The target is the bacterial large ribosomal subunit protein uL24.

Target sequence: MGMRIKKDDTVKVISGEYKGKIGKVLKTLPKEGKVIIEGVNFTKRHQRPTNQYREGGIIEREAPIYACKVMVVCPNCDKPTRVGHKKLESGEKVRVCKKCGEIIDKV

Starting nanobody, numbered sequentially along the chain: QVQLQESGGGLVQAGGSLRLSCKASGIISSFSAITWYRQAPGKERELVALILSDGSSNTVDSVKGRFTISRDNVQNTVYLEMNNLKPEDTAVYYCNALLRSSRANYWGQGTQVTVSS

This is the structural model for those sequences.
Amino acid sequence: MGMRIKKDDTVKVISGEYKGKIGKVLKTLPKEGKVIIEGVNFTKRHQRPTNQYREGGIIEREAPIYACKVMVVCPNCDKPTRVGHKKLESGEKVRVCKKCGEIIDKV
Amino acid sequence: QVQLQESGGGLVQAGGSLRLSCKASGIISSFSAITWYRQAPGKERELVALILSDGSSNTVDSVKGRFTISRDNVQNTVYLEMNNLKPEDTAVYYCNALLRSSRANYWGQGTQVTVSS
């Protein structure tokens, strides 16, 4: 699955209920075409007490949204952008920003 | 070397205000994003607000209208203005900065905010 959005990308929601929200991608769900974005689409969940988090109860957690509703925010030019691809001299394929041309991925 | 220093925490009564600062060593425009998180005892760390280098920002719904994030490129500092504070805002507040060149995240040591009822 060659999703254009990866974990740890900064993304902007471009349509739907959460249009305009910006956040970091916590997880991608490629089979569903969805992503989970920090700070976006909270729903209530029951959390059981754990050794690390002893206060259980009803909490709010980010739920998936469709990836088609978001665009990657280029870390170089800070604009929402479509992504292209190129092959480095090392043979590694990386995403590039279609607005500024800079590499989006860590190299 | 990247270093972040939070300040401005303390004890405040409910309804009060605090201004947190996150000061970066080096030029703040080197960071693509600066984010405030908080962690209360016994709870997971949660997002509070973020700001991008172009000034675009948002806060989570639980603090919307009460907290404002801003940045000062001259002072290399990001601020979190916290108004109408409530006991549930009690937590250690951390800033996180994403370095543009390496995509690495840097964390401050945290500053305690305590809101008494």
């Amino acid at each position: 699955m060659g999703m254009r959005i990866k974990k740890d990308d900064t993304v902007k929601v471009i349509s739907g209920e959460y249009k305009g929200k910006i956040g970091k991608v916590l997880k991608t769900l490629p089979k569903e075409g969805k992503v989970i974005i920090e700070g976006v689409n909270f729903t209530k969940r029951h959390q059981r007490p754990t050794n690390q988090y002893r206060e259980g109860g009803i909490i709010e957690r980010e739920a998936p949204i469709y990836a088609c509703k978001v665009m990657v925010v280029c870390p170089n030019c800070d604009k929402p952008t479509r992504v292209g691809h190129k092959k480095l001299e090392s043979g590694e394929k990386v995403r590039v920003c279609k607005k500024c041309g800079e590499i989006i991925d860590k190299v | 070397q990247v270093q972040l220093q939070e300040s401005g925490g303390g004890l405040v009564q409910a309804g009060g205000s605090l201004r947190l600062s996150c000061k970066a060593s080096g030029i703040i425009s080197s960071f693509s994003a600066i984010t405030w998180y908080r962690q209360a005892p016994g709870k997971e760390r949660e997002l509070v607000a973020l700001i991008l280098s172009d000034g675009s920002s948002n806060t989570v719904d639980s603090v919307k209208g009460r907290f404002t994030i801003s940045r000062d490129n001259v002072q290399n500092t990001v601020y979190l203005e916290m108004n109408n504070l409530k006991p549930e805002d009690t937590a250690v507040y951390y800033c996180n900065a994403l370095l543009r060149s390496s995509r690495a995240n840097y964390w401050g040591q945290g500053t305690q905010v305590t809101v008494s009822s």

Every structure and every effect on binding described here is a computed prediction, not a measurement.

The first variant changes the nanobody's leucine 52 to isoleucine, threonine 59 to valine and serine 102 to alanine. The model expects binding to fall sharply, so the starting design remains the template. Leu52 in CDR2 rests against the target's Ile22, while Thr59 and Ser102 only graze the target's Lys21 and Lys106. Isoleucine branches closer to the backbone and may fit less well, but the variant cannot be placed reliably, and the cause stays open.

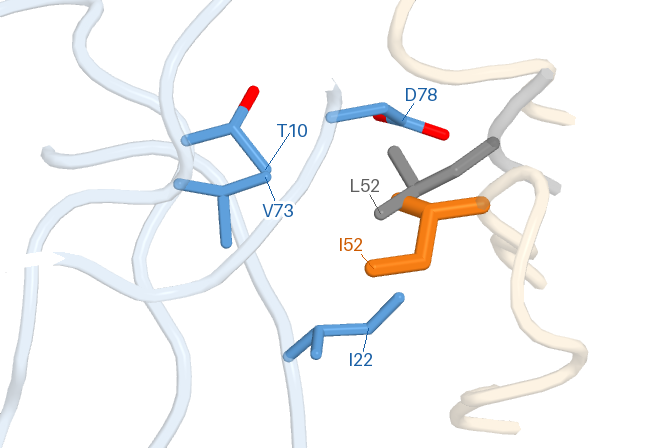
Leucine 52 to isoleucine near the target's Thr10, Ile22, Val73 and Asp78, with the old side chain gray, the new one orange and target residues blue. Here and below, any dashes link polar atoms that lie close in one sampled model; the discussion ignores those that don't recur across predictions.

Serine 53 to valine, again with threonine 59 to valine, ranks below the template in predicted binding. Ser53 in CDR2 hydrogen-bonds to the target's Asp78. Valine cannot offer that bond and adds greasy bulk beside a charge, a plausible cost, though no dependable complex emerges to check it.

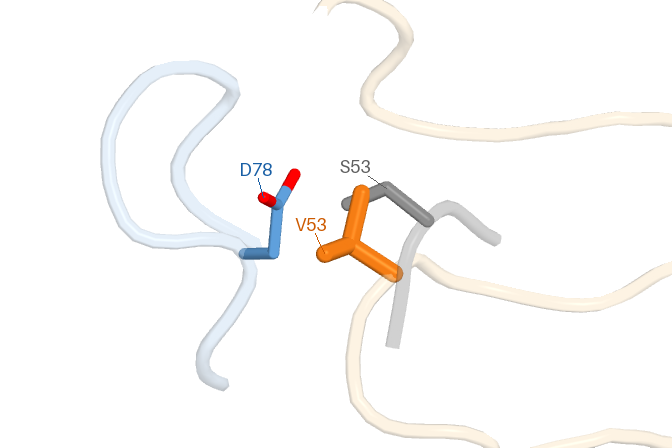
Serine 53 to valine beside the target's Asp78.

Changing aspartate 54 to arginine and arginine 103 to asparagine gives much poorer predicted binding, with no settled position on the target. Asp54 lies against the target's Asp78, so a positive charge there looks attractive. However, Arg103 in CDR3 lies along the target's Pro75 and Lys106 and hydrogen-bonds to the backbone of its Ile103 and Ile104. Asparagine is probably too short to do the same.

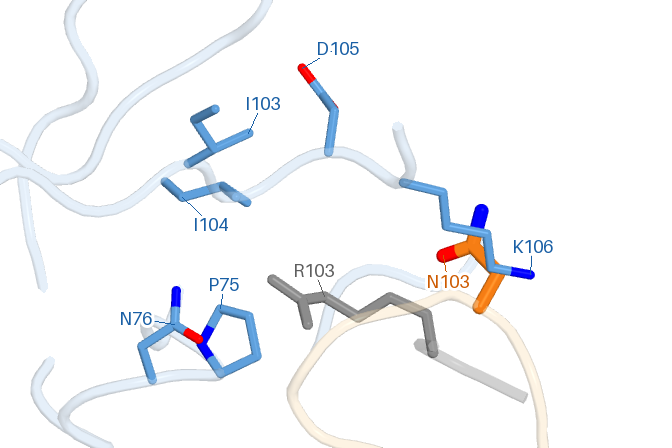
Arginine 103 to asparagine, laid onto the template's pose, near the target's Pro75, Asn76 and Ile103 to Lys106.

Leucine 52 to tryptophan, serine 56 to alanine and arginine 100 to glutamine together bring a large predicted loss of affinity and an uncertain binding geometry. Arg100 in CDR3 forms a salt bridge with the target's Asp78 and hydrogen-bonds to the backbone of its Pro75 and Asn76. Neutral glutamine cannot keep that bridge. Tryptophan may also crowd the target's Ile22, which Ser56 only brushes.

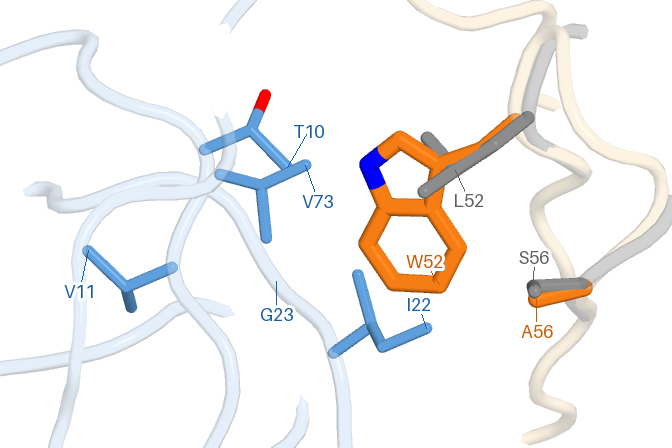
Leucine 52 to tryptophan and serine 56 to alanine, laid onto the template's pose, near the target's Thr10, Val11, Ile22, Gly23 and Val73.

With serine 30 to arginine and asparagine 105 to aspartate, predicted binding improves, and this variant becomes the template. Neither position, in CDR1 and CDR3 respectively, holds a lasting contact with the target before or after, so the contacts do not explain the gain.

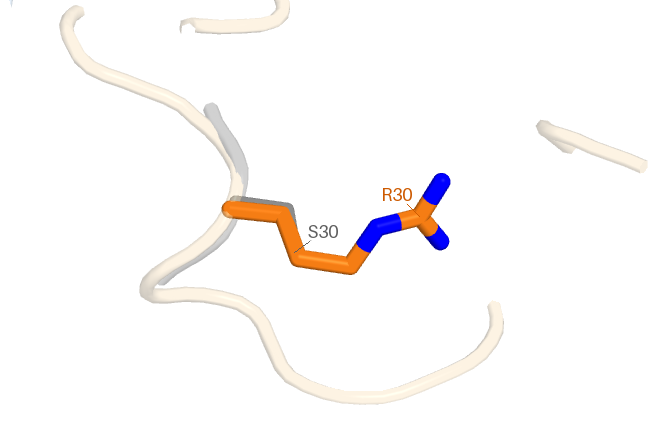
Serine 30 to arginine, with no target residue close enough to draw.

For isoleucine 28 to leucine, serine 56 to glutamate and serine 102 to threonine, the model expects binding to hold about level, and the template stays. Glu56 in CDR2 gains a salt bridge to the target's Lys12 and leans on its Ile22. Position 28 remains out of contact, and position 102 still just skims the target's Lys106. An added salt bridge does not guarantee a better variant.

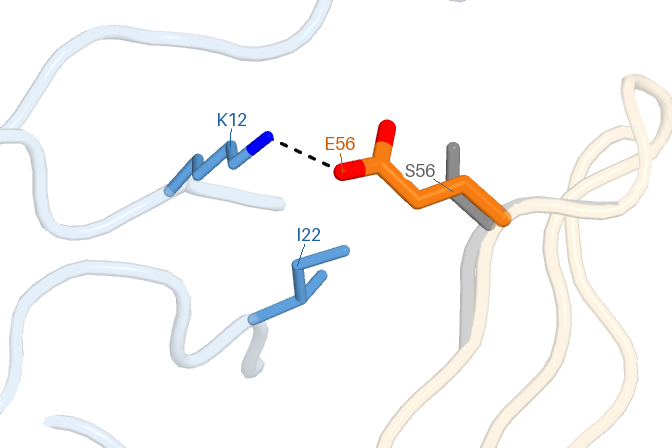
Serine 56 to glutamate beside the target's Lys12 and Ile22.

Serine 56 to arginine with arginine 103 to valine falls far below the template in predicted binding, and the model cannot position it with confidence. Arg56 would bring a positive charge near the target's Lys12. Valine's side chain cannot replace Arg103's hydrogen bonds to the target backbone. Either edit could be responsible.

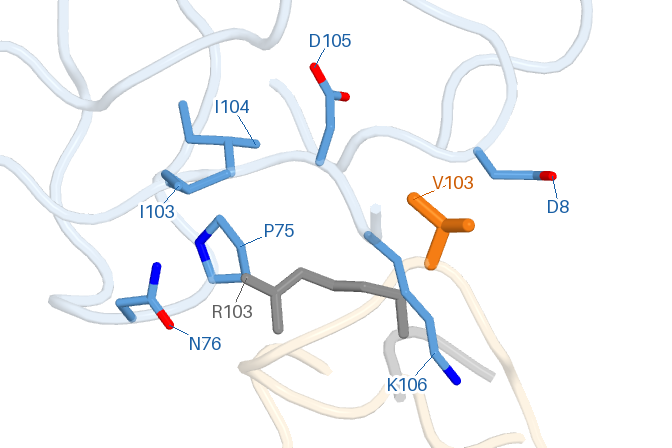
Arginine 103 to valine near the target's Asp8, Pro75, Asn76 and Ile103 to Lys106.

The variant with serine 32 to asparagine, threonine 59 to arginine and arginine 100 to lysine shows much poorer predicted binding and no reliable complex. Ser32 in CDR1 sits against the target's Pro75, and Arg59 would put a like charge near the target's Lys21. Lysine keeps Arg100's charge but lacks its broad guanidinium group, which may be needed to reach the target's Asp78 and backbone together.

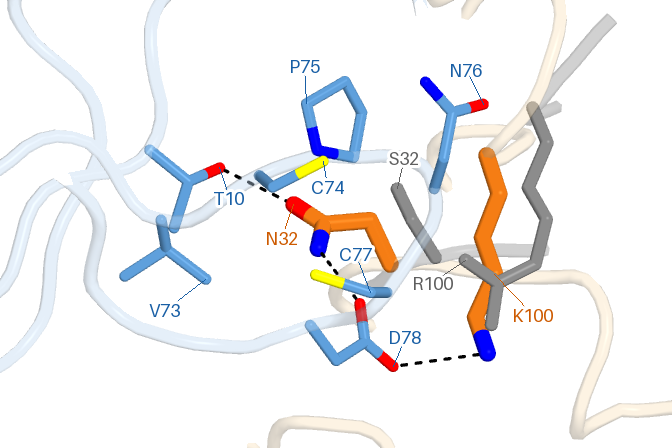
Arginine 100 to lysine and serine 32 to asparagine near the target's Thr10 and Val73 to Asp78.

Leucine 50 to proline with serine 53 to tyrosine lowers predicted affinity. Pro50 retains little of leucine's contact with the target's Ile22, and Tyr53 lies against the target's Asp78 without serine's hydrogen bonds. The nanobody's Leu52 picks up the target's Val73, but framework Asp61 loses its salt bridge to the target's Lys21. The losses apparently outweigh the new packing.

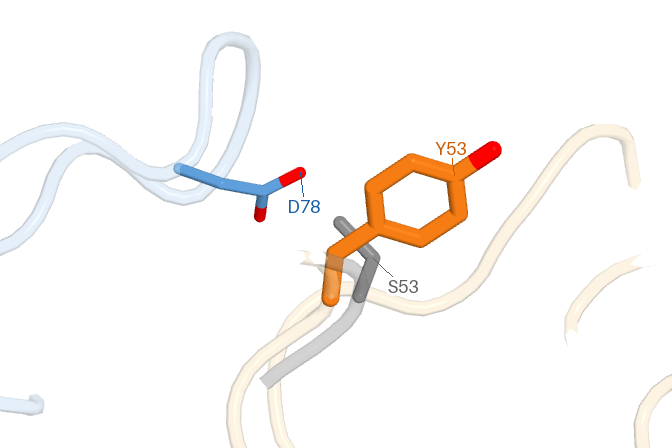
Serine 53 to tyrosine beside the target's Asp78.

Alanine 33 to valine with serine 56 to glutamate raises predicted binding greatly and gives the new template. Glu56 again pairs with the target's Lys12 and rests on its Ile22. Val33 in CDR1 lightly reaches the target's Thr10 and Asp78, where alanine made no stable contact, and neighbouring Ser32 gains a hydrogen bond to that aspartate. Since Glu56 also appeared in a level variant, either Val33 matters here or the earlier companion edits masked a benefit.

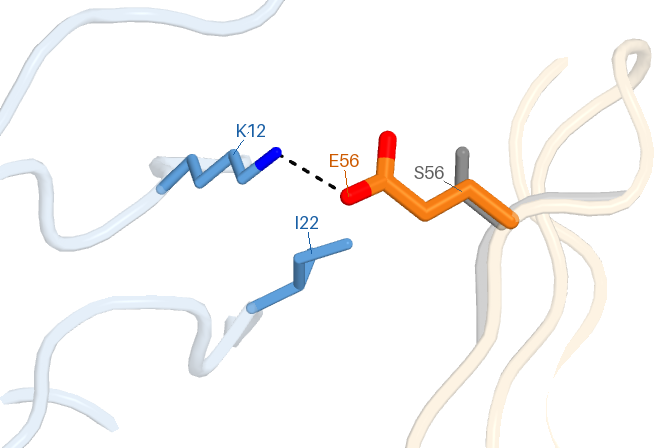
Serine 56 to glutamate with the target's Lys12 and Ile22.

For valine 33 to asparagine, asparagine 58 to phenylalanine and arginine 100 to threonine, the model expects a steep fall and finds no convincing arrangement. Threonine has neither the charge nor the length for Arg100's bridge to the target's Asp78. Phenylalanine cannot make Asn58's side-chain hydrogen bond to the backbone of the target's Ile22 and may be too large there, while Asn33 makes a light nonpolar contact polar.

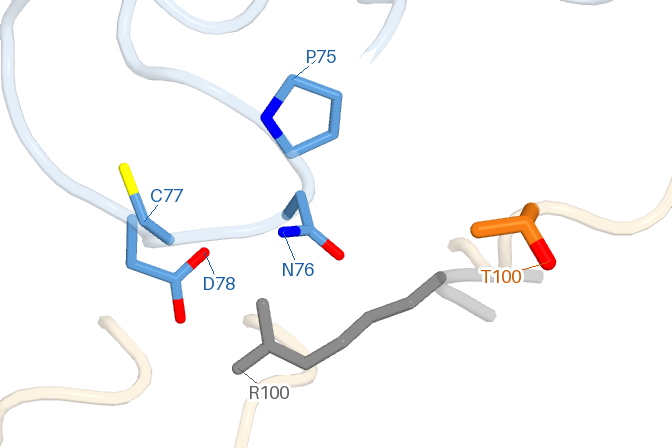
Arginine 100 to threonine, laid onto the template's pose, near the target's Pro75, Asn76, Cys77 and Asp78.

Asparagine 58 to isoleucine with serine 102 to proline is placed far below the template in predicted binding, with its position unresolved. Ile58 gives up the hydrogen bond to the target's Ile22. Ser102 has little contact to lose, but proline restricts the backbone and could distort CDR3 between Arg100 and Arg103.

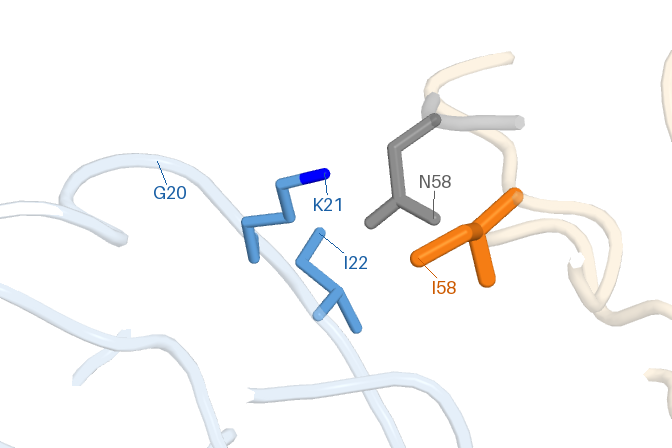
Asparagine 58 to isoleucine near the target's Gly20, Lys21 and Ile22.

Serine 32 to tryptophan with leucine 50 to valine shows poorer predicted binding. Trp32 spreads over the target's Thr10, Val73, Cys74 and Pro75 and still hydrogen-bonds to its Asp78, while Val50 keeps contact with the target's Ile22. Elsewhere, Ser53 loses its backbone hydrogen bond to the target's Asp78, Arg103 loses its bond to the target's Ile103, and the nanobody's Asp54 comes close to the like-charged Asp78. The large ring may gain its contacts by displacing its neighbours.

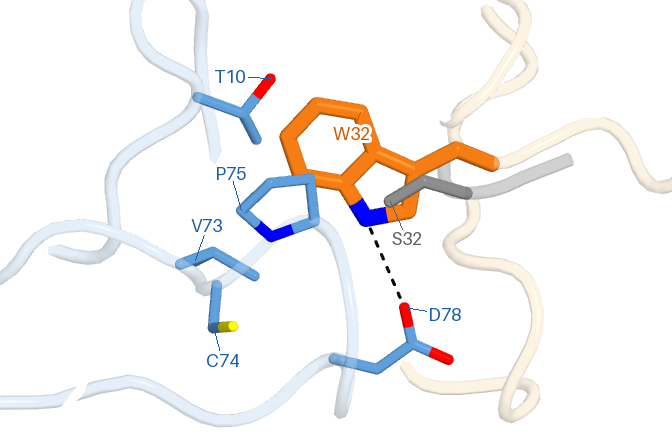
Serine 32 to tryptophan near the target's Thr10, Val73, Cys74, Pro75 and Asp78.

Serine 53 to glycine, aspartate 54 to asparagine and asparagine 58 to valine yield a predicted affinity gain and become the template. Gly53 and Ser32 no longer hydrogen-bond to the target's Asp78, but Asn54 takes over, lying against it and forming hydrogen bonds that involve the backbone on both sides. Removing a negative charge probably eases that approach, and glycine may lend flexibility. Val58 sits against the target's Ile22 without asparagine's hydrogen bond, so that bond is dispensable here.

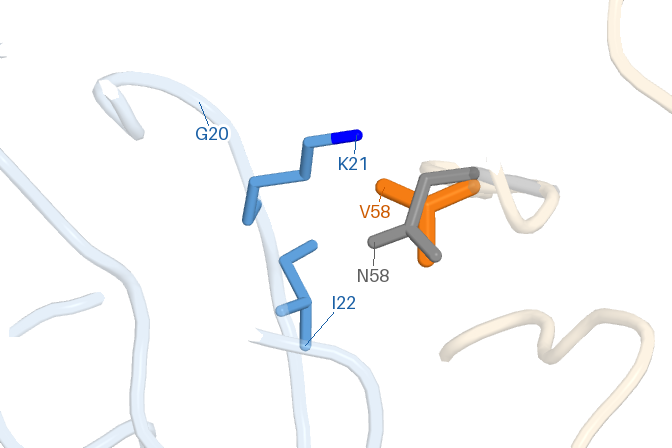
Asparagine 58 to valine near the target's Gly20, Lys21 and Ile22.

Serine 32 to isoleucine with arginine 103 to proline sharply reduces predicted binding, leaving no trustworthy complex. Isoleucine adds bulk beside the target's Pro75. Proline removes the side chain that reaches the backbone of the target's Ile103 and Ile104, and it may also bend CDR3.

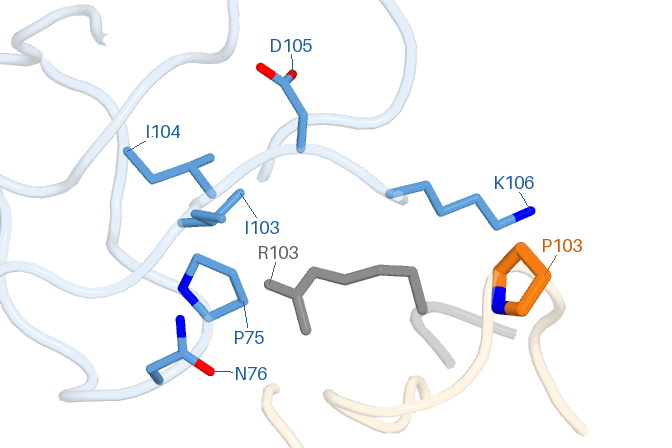
Arginine 103 to proline, laid onto the template's pose, near the target's Pro75, Asn76 and Ile103 to Lys106.

For serine 32 to tyrosine with leucine 50 to tyrosine, the model expects binding to drop a long way and cannot settle on a placement. Ser32 meets the target's Pro75 and Leu50 its Ile22. Aromatic rings may overfill these sites, though the two edits cannot be separated.

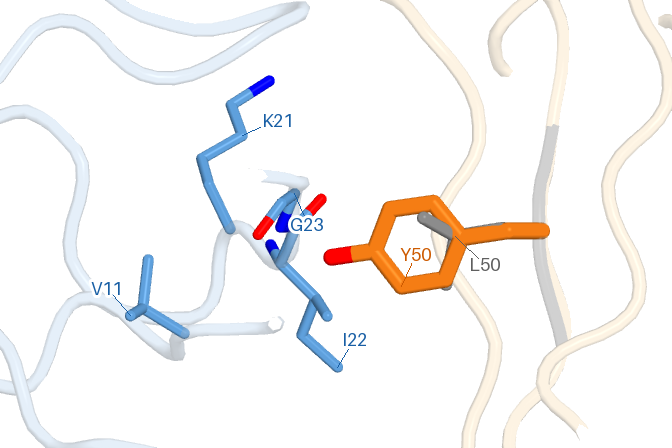
Leucine 50 to tyrosine, laid onto the template's pose, near the target's Val11, Lys21, Ile22 and Gly23.

The best design is the last template, with a confidently modelled interface and far better predicted binding than the start. It carries Arg30, Val33, Gly53, Asn54, Glu56, Val58 and Asp105.

Final sequence: QVQLQESGGGLVQAGGSLRLSCKASGIISRFSVITWYRQAPGKERELVALILGNGESVTVDSVKGRFTISRDNVQNTVYLEMNNLKPEDTAVYYCNALLRSSRADYWGQGTQVTVSS

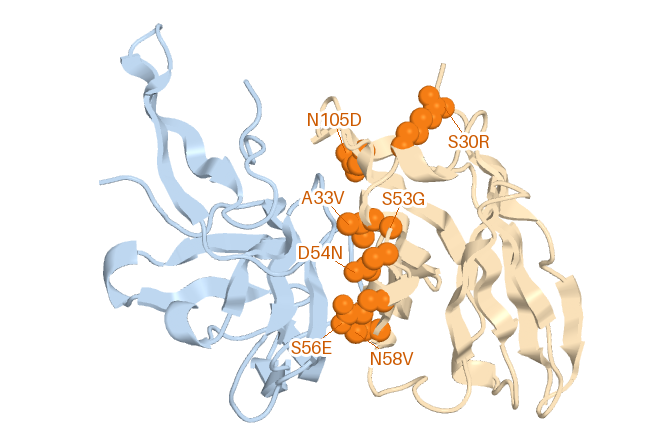
The whole final complex, with the target pale blue, the nanobody pale orange and side chains that differ from the start as orange spheres.

The predictions favor a binder that covers the target's Ile22 with modest aliphatic side chains, here Leu50, Leu52 and Val58, and reaches its Thr10 with Val33. They favor acidic Glu56 and Asp61 opposite the target's Lys12 and Lys21, and neutral, hydrogen-bonding Asn54 beside a small residue 53 at the target's Asp78. Arg100 and Arg103 appear central, gripping the target's Asp78 and exposed backbone, and every variant replacing either fares far worse. The unedited framework also contributes, with Tyr37 and Leu47 on the target's Glu38 and Glu44 paired with its Arg61.

The predictions disfavor enlarging Ser32, adding bulk at positions 52 and 53, replacing Leu50, putting proline in CDR3 and bringing like charges together. Because every variant combines edits, these preferences are inferred from patterns, and none is established for one residue alone.